# Mutations in an antibody Fv designed against an anti-sigma factor antagonist

The target is an anti-sigma factor antagonist from Micromonosporaceae.

Target sequence: MAFDCTIERQDDRLVVVPEGDIDVASAAAMRQVLQQIMDRREYHHIDVDMRAVTFLDSSGLGMFVAAHRAATARGVALRLIEPGPVVRMVLEVTNLNEVLTGTTAQPS

Starting Fv, numbered sequentially along each chain: VH: EVQLVQSGAEVKKPGSSVKVSCKASGYTFSSRLYSWVRQAPGQGLEWMGEIIPVLGTTYYAQKFQGRVTITADESTSTAYMELSSLRSEDTAVYYCARPENVVDTTLTYWGQGTLVTVSS VL: NFMLTQPHSVSESPGKTVTISCTRSSGSIGAQFIQWYQQRPGSAPTTVIYRDDERPSGVPDRFSGSIDSSSNSASLTISGLKTEDEADYYCQSFDSSLYALVFGGGTKLTVL

The two are predicted to dock like this:
Amino acid sequence: MAFDCTIERQDDRLVVVPEGDIDVASAAAMRQVLQQIMDRREYHHIDVDMRAVTFLDSSGLGMFVAAHRAATARGVALRLIEPGPVVRMVLEVTNLNEVLTGTTAQPS
Amino acid sequence: EVQLVQSGAEVKKPGSSVKVSCKASGYTFSSRLYSWVRQAPGQGLEWMGEIIPVLGTTYYAQKFQGRVTITADESTSTAYMELSSLRSEDTAVYYCARPENVVDTTLTYWGQGTLVTVSS
Amino acid sequence: NFMLTQPHSVSESPGKTVTISCTRSSGSIGAQFIQWYQQRPGSAPTTVIYRDDERPSGVPDRFSGSIDSSSNSASLTISGLKTEDEADYYCQSFDSSLYALVFGGGTKLTVL
């Protein structure tokens, strides 16, 4: 079992802490957790703490984009925080770092 | 500034395919999202699908699944929509459109539209 | 999944106020943001309202958007109507379960 996920609650903010590899199977589970959190509409901020994530492929990255888009559509700020070196490199080579790690604001 | 320039109007026979192009002017083609929206004469806007070129991910509206293929060529900054097995009811203006960023659900930038006429 | 229903047409005189409704068939209208697009004849749509009630730069403040949870609908309100406002108007949302954009059927606004 390479994937686990914990949730920490702080008022209007949730911190979701995945651990291990994010591949096609664990990305589906992660997507479902994030969807359930957003369906409750109790939180305006969701931080996904990536420091314990050891592997991230395009399936996992696609899942985070889809989740972030669903959050944006609801006015929820979802962002990836504390990316380790592997995750940071994936975000930089795809040019998705600013969108996924920052706030919803982006220069037009 | 962002510009989306589409290929010219086409006249097609039933049963054939059409491939519409959408060339983006901008510095970040690959990490954006490109949607295709069509509008039959006198009708409303209808979302067909989208692509995120850097991830290679595509999503298609259920109605068009199996007939539509959306692709991108990063080297030419061009998105494509191909619709196969054309029928007369596929006569429409086809738009490409793009949100400000990949996670935005507002279509901010629109191409000029491409009229596809399907007639025998 | 859900549909967005708009009146087929509305009309009003110059200088008056018109409201165009957008009713969601299932689930809450407030579940996702509503966008509004204006489409003049022969042109591509342009955004006049996004995120329920925000105006892009260059859109006059006589355009406003609102949400009414009791009727499960969004509204586009145009005050001080001008003849140039004659256009088709579409509401749009996002269906996260289908990962799809959803457009309303459109409303033709006539300024008489």
């Amino acid at each position: 079992m390479a994937f686990d996920c914990t949730i920490e609650r702080q008022d209007d903010r949730l911190v979701v802490v995945p651990e291990g590899d994010i591949d096609v199977a664990s990305a589906a589970a992660m997507r479902q957790v994030l969807q359930q959190i957003m369906d409750r509409r109790e939180y305006h901020h969701i931080d996904v703490d990536m420091r314990a994530v050891t592997f991230l492929d395009s399936s996992g990255l696609g899942m985070f984009v889809a989740a972030h888009r669903a959050a944006t559509a609801r006015g929820v700020a979802l962002r990836l925080i504390e990316p380790g070196p592997v995750v940071r490199m994936v975000l930089e080579v795809t040019n998705l770092n600013e969108v996924l790690t920052g706030t919803t604001a982006q220069p037009s | 500034e962002v510009q989306l320039v589409q290929s010219g109007a086409e006249v097609k026979k039933p049963g054939s395919s059409v491939k519409v192009s959408c060339k983006a002017s901008g510095y970040t083609f690959s990490s954006r999202l490109y949607s295709w929206v069509r509008q039959a004469p006198g009708q409303g806007l209808e979302w067909m699908g989208e692509i995120i070129p850097v991830l290679g991910t595509t999503y298609y509206a259920q109605k068009f699944q199996g007939r539509v293929t959306i692709t991108a060529d990063e080297s030419t900054s061009t998105a494509y929509m191909e619709l196969s097995s054309l029928r007369s009811e596929d006569t429409a203006v086809y738009y490409c459109a793009r949100p400000e960023n990949v996670v935005d659900t507002t279509l901010t930038y629109w191409g000029q539209g491409t009229l596809v006429t399907v007639s025998s | 999944n859900f549909m967005l229903t708009q009146p087929h047409s509305v009309s009003e005189s110059p200088g008056k106020t018109v409201t165009i409704s957008c009713t969601r068939s299932s689930g809450s209208i407030g579940a996702q943001f509503i966008q509004w697009y204006q489409q003049r004849p022969g042109s591509a749509p342009t955004t006049v309202i996004y995120r329920d009630d925000e105006r892009p730069s260059g859109v006059p403040d006589r355009f406003s958007g609102s949400i009414d949870s009791s009727s499960n609908s969004a509204s586009l309100t145009i005050s001080g109507l001008k003849t140039e406002d004659e256009a088709d108007y579409y509401c749009q949302s996002f269906d996260s379960s289908l990962y799809a954009l959803v457009f309303g059927g459109g409303t033709k606004l006539t300024v008489l």

All structures and effects on binding described here are computed, and none has been tested experimentally.

## VH Leu55Tyr

VH Leu55, in CDR-H2, rests against target Leu61 and Leu96. With tyrosine in its place, predicted recognition of the target is far poorer. No reliable complex emerges, suggesting that this aliphatic patch cannot accommodate a larger, polar-tipped ring. The starting design remains the reference.

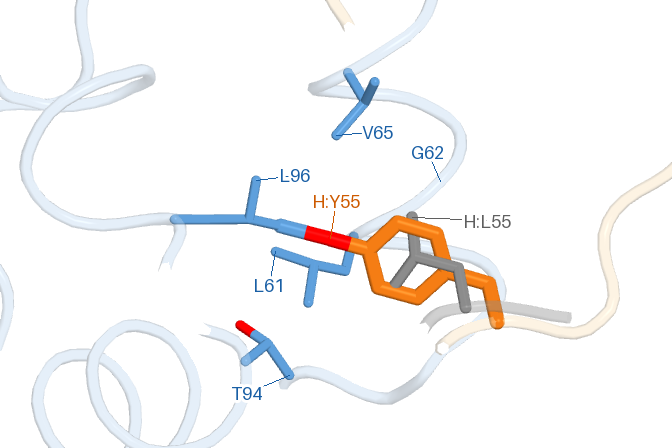
VH Leu55Tyr, with the old side chain gray, the new one orange, and target residues, including Leu61 and Leu96, blue. Here and below, any dashes link polar atoms that lie close in one sampled model; the text follows the consensus of the predictions, so the two can differ.

## VH Glu50Tyr, Leu55Gly and Thr105Ile

VH Glu50 forms a salt bridge with target Arg69, which VH Thr105 also touches, while VH Leu55 covers the leucine patch. Replacing all three amounts to a large downgrade in predicted binding. The Fv cannot be placed with confidence, plausibly because both a charge pair and a hydrophobic side chain are removed.

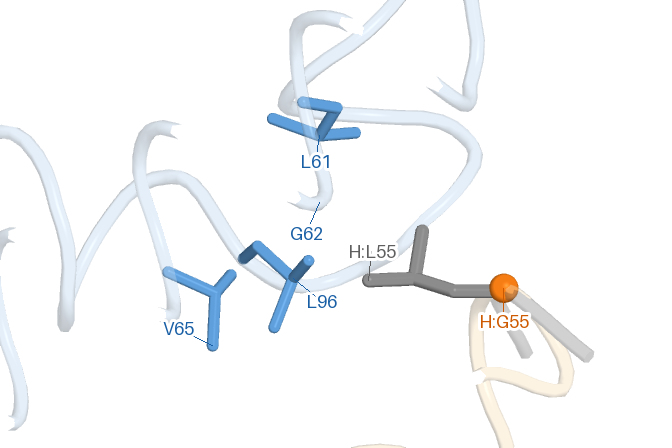
VH Leu55Gly, overlaid on the reference pose beside target Leu61, Val65 and Leu96.

## VL Ala31Trp, Tyr99Asn and Leu101Phe

VL Ala31, in CDR-L1, grazes target Arg41 and Arg74. In CDR-L3, Tyr99 lies against target Ala66 and Arg69, and Leu101 just reaches that arginine. Together the mutations strengthen modeled binding, and this mutant becomes the reference. VL Trp31 now leans on target Arg41, whereas VL Asn99 and Phe101 make only marginal contact. An indole suits an arginine neighbor, but its contribution is not isolated.

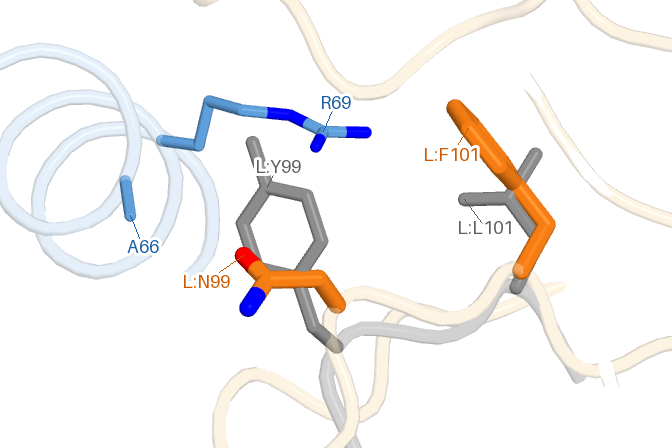
VL Tyr99Asn and Leu101Phe beside target Ala66 and Arg69.

## VH Val103Leu

VH Val103, in CDR-H3, nestles among target His68, Arg69 and Val99. In the leucine mutant, predicted recognition is far poorer. One added carbon leaves no dependable binding mode, which implies a tight site suited to valine's short, branched shape.

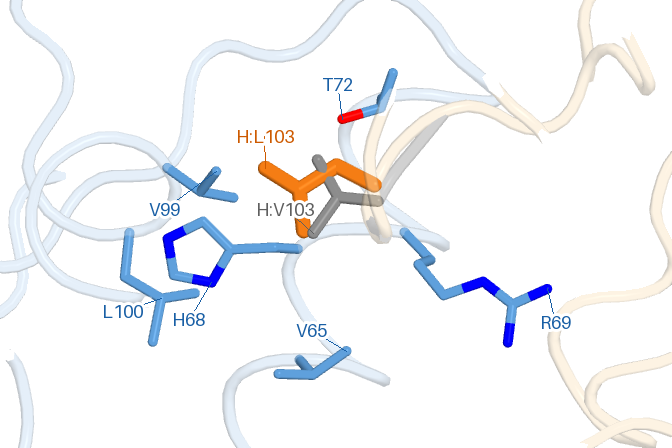
VH Val103Leu among target His68, Arg69, Thr72 and Val99.

## VH Tyr27Gln, Val102Ile and Val103Phe

VH Tyr27 has no persistent target contact, VH Val102 touches target Val65, and VH Val103 fills the site just described. This combination is a large downgrade to computed binding. No credible pose results. Crowding by phenylalanine would agree with the leucine result, although the other mutations may contribute.

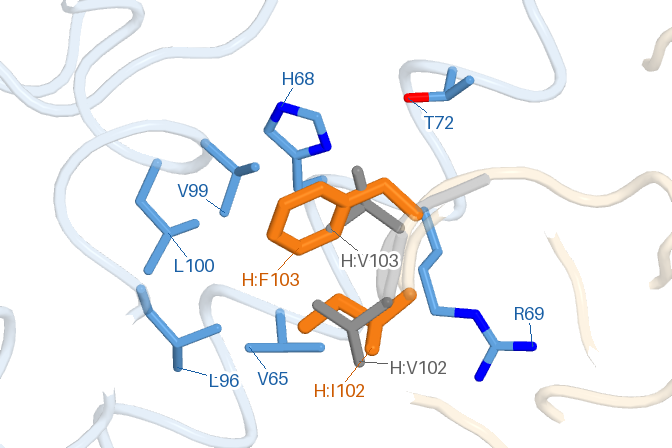
VH Val103Phe and Val102Ile near target Val65, His68, Arg69 and Val99.

## VH Leu33Glu, Glu50Asp and Asp104Gly

VH Leu33 brushes target Arg69 beside the VH Glu50 salt bridge, and VH Asp104 skims target Thr72. These mutations greatly weaken predicted binding, leaving the Fv's placement uncertain. The shorter aspartate may fail to reach the arginine, a second acid may repel it, and glycine may loosen CDR-H3.

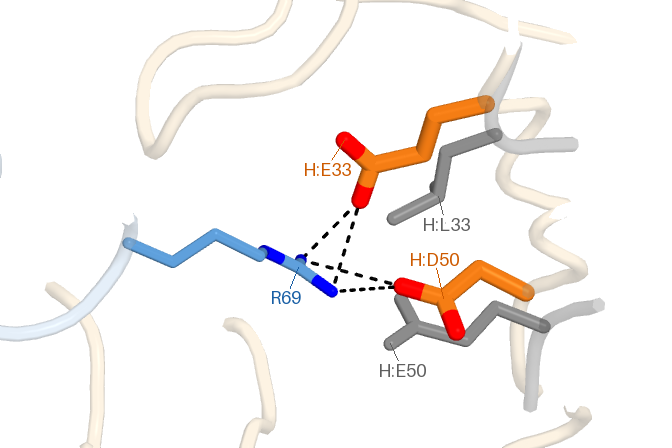
VH Glu50Asp and Leu33Glu around target Arg69.

## VH Tyr59Ile and Asp104Ser with VL Phe94Met

VH Tyr59 lightly touches target Ala66 and Arg69, VH Asp104 skims target Thr72, and VL Phe94 covers target Arg69 and Ala73. In this mutant, modeled recognition is poorer. VL Met94 keeps only the alanine contact, VH Ile59 has no stable partner, and VH Ser104 grazes the arginine. Losing aromatic rings around target Arg69 may outweigh the hydrogen bonds gained elsewhere.

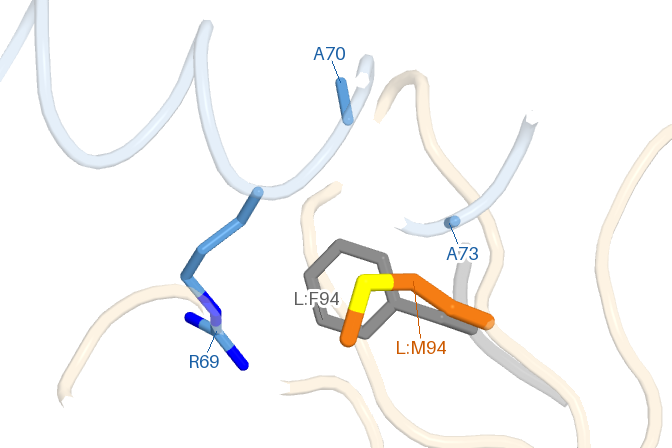
VL Phe94Met facing target Arg69, Ala70 and Ala73.

## VH Thr105Val with VL Trp31Ala and Asn99Tyr

VH Thr105 sits loosely by target Arg69 and Ala73, VL Trp31 lies on target Arg41, and VL Asn99 grazes target Ala66 and Arg69. The set is roughly neutral for predicted binding and is not retained. VH Val105 meets target Ala73, and the restored VL Tyr99 hydrogen-bonds to target Arg69. These gains may offset reduced packing on target Arg41, Val65 and Asn95.

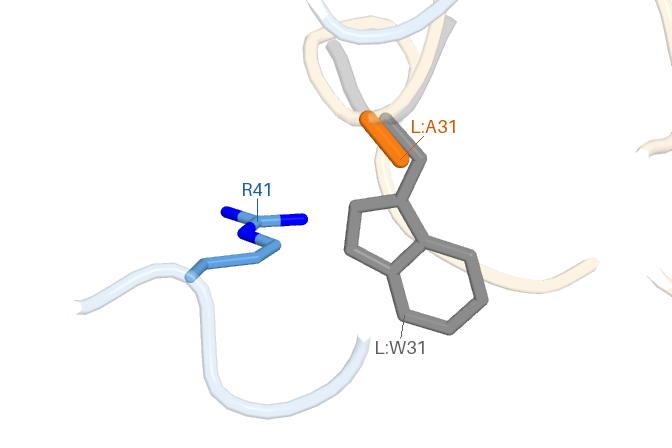
VL Trp31Ala beside target Arg41.

## VH Arg32Phe with VL Trp31Ala and Gln32Phe

VH Arg32 has no lasting target contact, while VL Trp31 and Gln32 touch target Arg41 and Ala73, respectively. The mutations leave computed binding about as it is, and the reference stands. VL Phe32 spans target Ala73 and Arg74, perhaps compensating for the missing tryptophan, while VH Phe32 stays unengaged.

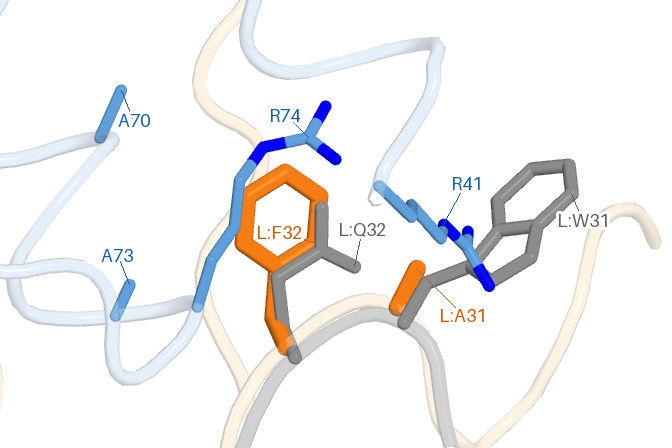
VL Gln32Phe and Trp31Ala near target Arg41, Ala73 and Arg74.

## VL Asp52Asn

VL Asp52, in CDR-L2, makes no consistent contact with the target. In the asparagine mutant, predicted recognition is essentially intact. The amide is equally uninvolved, so this charge appears to matter little. The reference keeps aspartate.

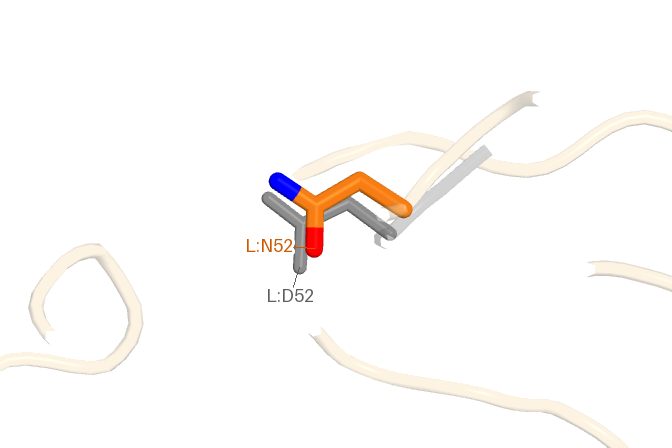
VL Asp52Asn, with no target residue close enough to draw.

## VH Val102Ile with VL Gln32Phe and Phe94Tyr

VH Val102 contacts target Val65, while VL Gln32 and Phe94 share target Ala73, the ring also covering target Arg69. The combination is a downgrade to modeled binding. VH Ile102 adds target Leu96, VL Phe32 adds target Arg74, and VL Tyr94 keeps both partners, but VH Asn101 loses target Val99. These contacts do not readily explain the decline.

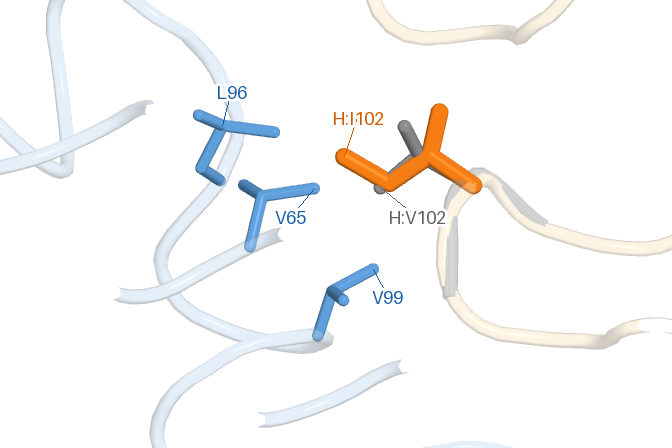
VH Val102Ile beside target Val65, Leu96 and Val99.

## VH Thr105Val with VL Gln32Leu and Phe33Tyr

All three positions surround target Ala73: VH Thr105 grazes it, VL Gln32 rests on it, and VL Phe33 forms a backbone-to-backbone hydrogen bond with it. The mutations strengthen predicted binding and enter the reference. VH Val105 and VL Leu32 both press on the alanine, and VL Tyr33 preserves the backbone bond. New hydrogen bonds join the VH Val103 backbone to target Thr72 and VL Ser96 to target Arg74. Nonpolar neighbors probably suit the alanine's methyl group, though no single mutation can be credited.

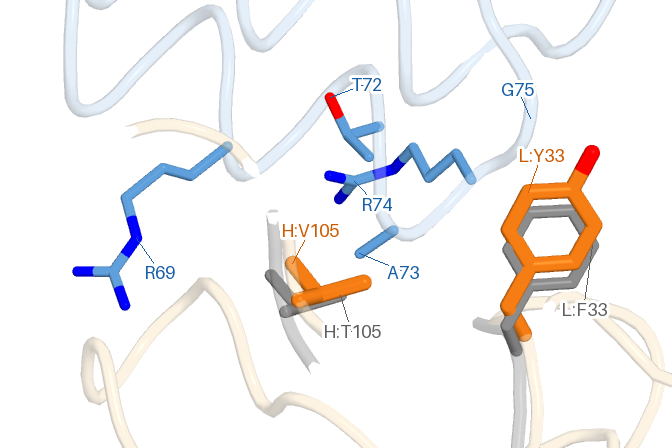
VL Phe33Tyr and VH Thr105Val around target Thr72, Ala73 and Gly75.

## VH Ile52His with VL Leu32Tyr and Asn99Trp

VH Ile52 just reaches target Val65, VL Leu32 touches target Ala73, and VL Asn99 now hydrogen-bonds to target Arg69. In this mutant, computed recognition is far poorer. VH His52 remains marginal, VL Tyr32 extends to target Arg74, and VL Trp99 trades the hydrogen bond for packing against target Ala66 and Arg69. A polar histidine beside the hydrophobic patch may be costly, but the cause is unresolved.

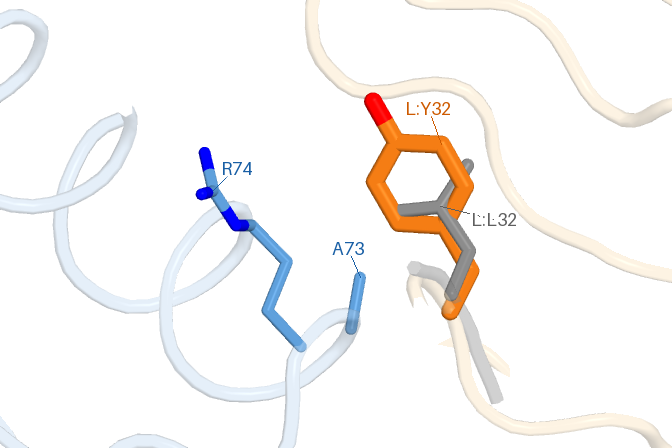
VL Leu32Tyr beside target Ala73 and Arg74.

## VL Leu32Ile

VL Leu32, lying against target Ala73, is exchanged for its isomer. This is a large downgrade to predicted binding. Isoleucine only skims target Ala73 and Arg74, and VL Ser96 loses its hydrogen bond to the latter. Branching nearer the backbone probably prevents a close fit.

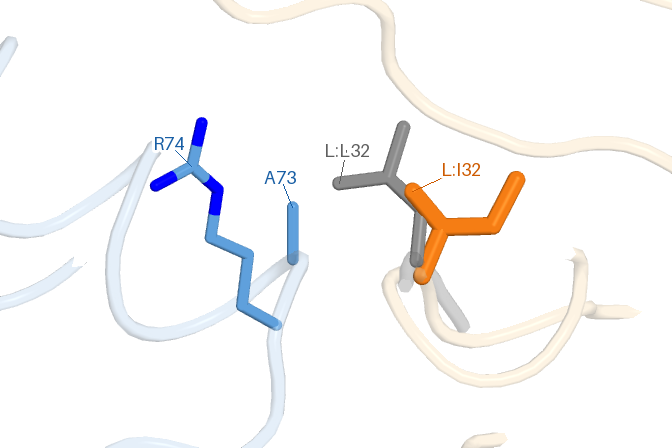
VL Leu32Ile facing target Ala73 and Arg74.

## VH Arg32Gln

VH Arg32, in CDR-H1, has no stable partner on the target. Glutamine here strengthens modeled binding and is carried forward. It makes no steady contact either, and VH Val102 and Val103 lose their packing on target Val65, so contacts do not explain the gain. Less positive charge may help against an arginine-bearing surface, although the earlier mutant containing VH Arg32Phe shows no net benefit.

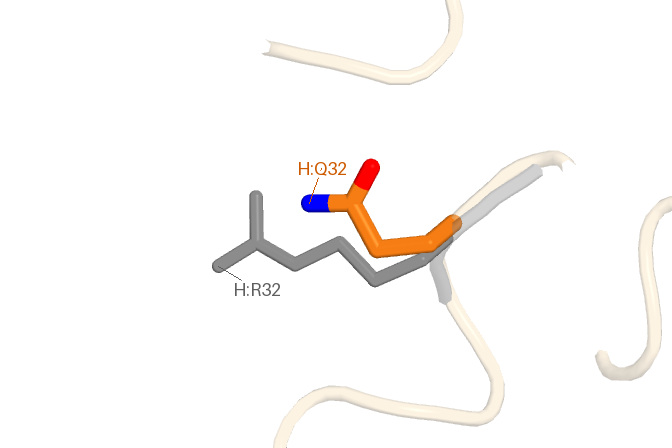
VH Arg32Gln, with no target residue near enough to show.

## VH Leu33Asp and Val103Glu with VL Tyr33Ile

VH Leu33 brushes target Arg69, VH Val103 sits among target His68, Arg69 and Val99, and VL Tyr33 holds target Ala73 and Gly75. With all three replaced, predicted recognition is far poorer. No trustworthy complex is obtained. Burying a carboxylate in the valine's site is a likely, though unisolated, cause.

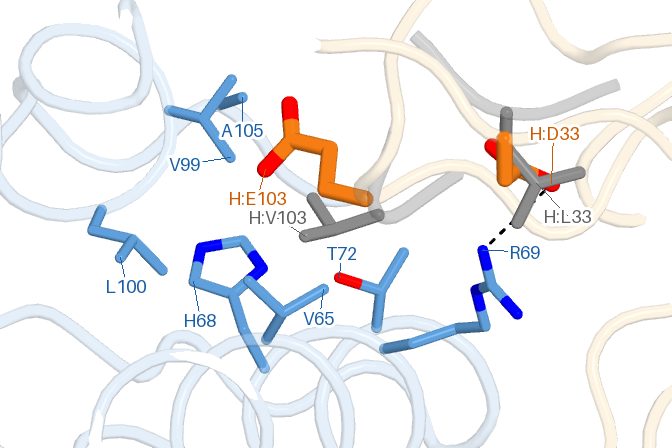
VH Val103Glu and Leu33Asp near target His68, Arg69 and Val99.

## VH Val103Gln

Besides filling its site, VH Val103 hydrogen-bonds through its backbone to target Thr72. Glutamine is a downgrade to expected binding. It keeps target His68 and Val99 but loses that bond and the contact with target Arg69, while VH Leu55 shifts from target Val65 to Ser58 and Leu96. A longer side chain again seems to unsettle the fit.

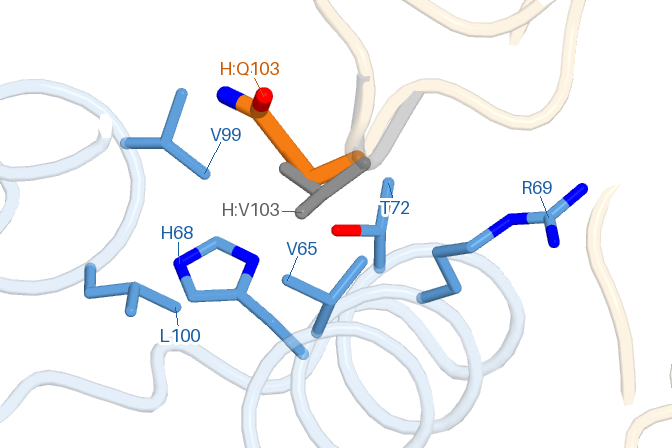
VH Val103Gln among target His68, Arg69, Thr72 and Val99.

## The final design and the target's preferences

The best design is the reference established by VH Arg32Gln, and it is predicted to bind far better than the start. It also carries VH Thr105Val and VL Ala31Trp, Gln32Leu, Phe33Tyr, Tyr99Asn and Leu101Phe.

Final Fv: VH: EVQLVQSGAEVKKPGSSVKVSCKASGYTFSSQLYSWVRQAPGQGLEWMGEIIPVLGTTYYAQKFQGRVTITADESTSTAYMELSSLRSEDTAVYYCARPENVVDVTLTYWGQGTLVTVSS VL: NFMLTQPHSVSESPGKTVTISCTRSSGSIGWLYIQWYQQRPGSAPTTVIYRDDERPSGVPDRFSGSIDSSSNSASLTISGLKTEDEADYYCQSFDSSLNAFVFGGGTKLTVL

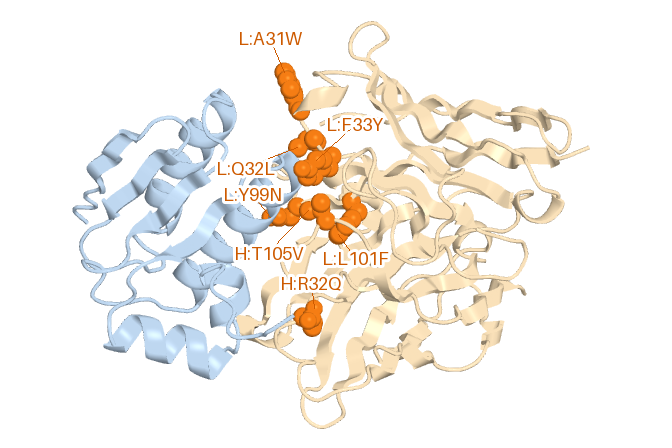
The final complex, with the target pale blue, the binder pale orange and the mutated side chains as orange spheres.

The predictions favor a binder closely fitted to the target helix bearing Arg69 and Ala73. Target Arg69 is best met by glutamate at VH 50, phenylalanine at VL 94 and a compact valine at VH 103. Leucine at VH 55 suits the hydrophobic patch around target Leu61. Around target Ala73, the favored arrangement combines leucine at VL 32, valine at VH 105 and an aromatic residue at VL 33 that keeps its backbone hydrogen bond. At the periphery, glutamine is preferred to arginine at VH 32, while tryptophan at VL 31 covers target Arg41 but appears replaceable alongside other changes.

Single mutants argue most directly against longer side chains at VH 103, tyrosine at VH 55 and isoleucine at VL 32. Combined mutants also caution against disturbing the salt bridge or VL Phe94. Throughout, the predictions favor matching shape over simply adding bulk or contacts.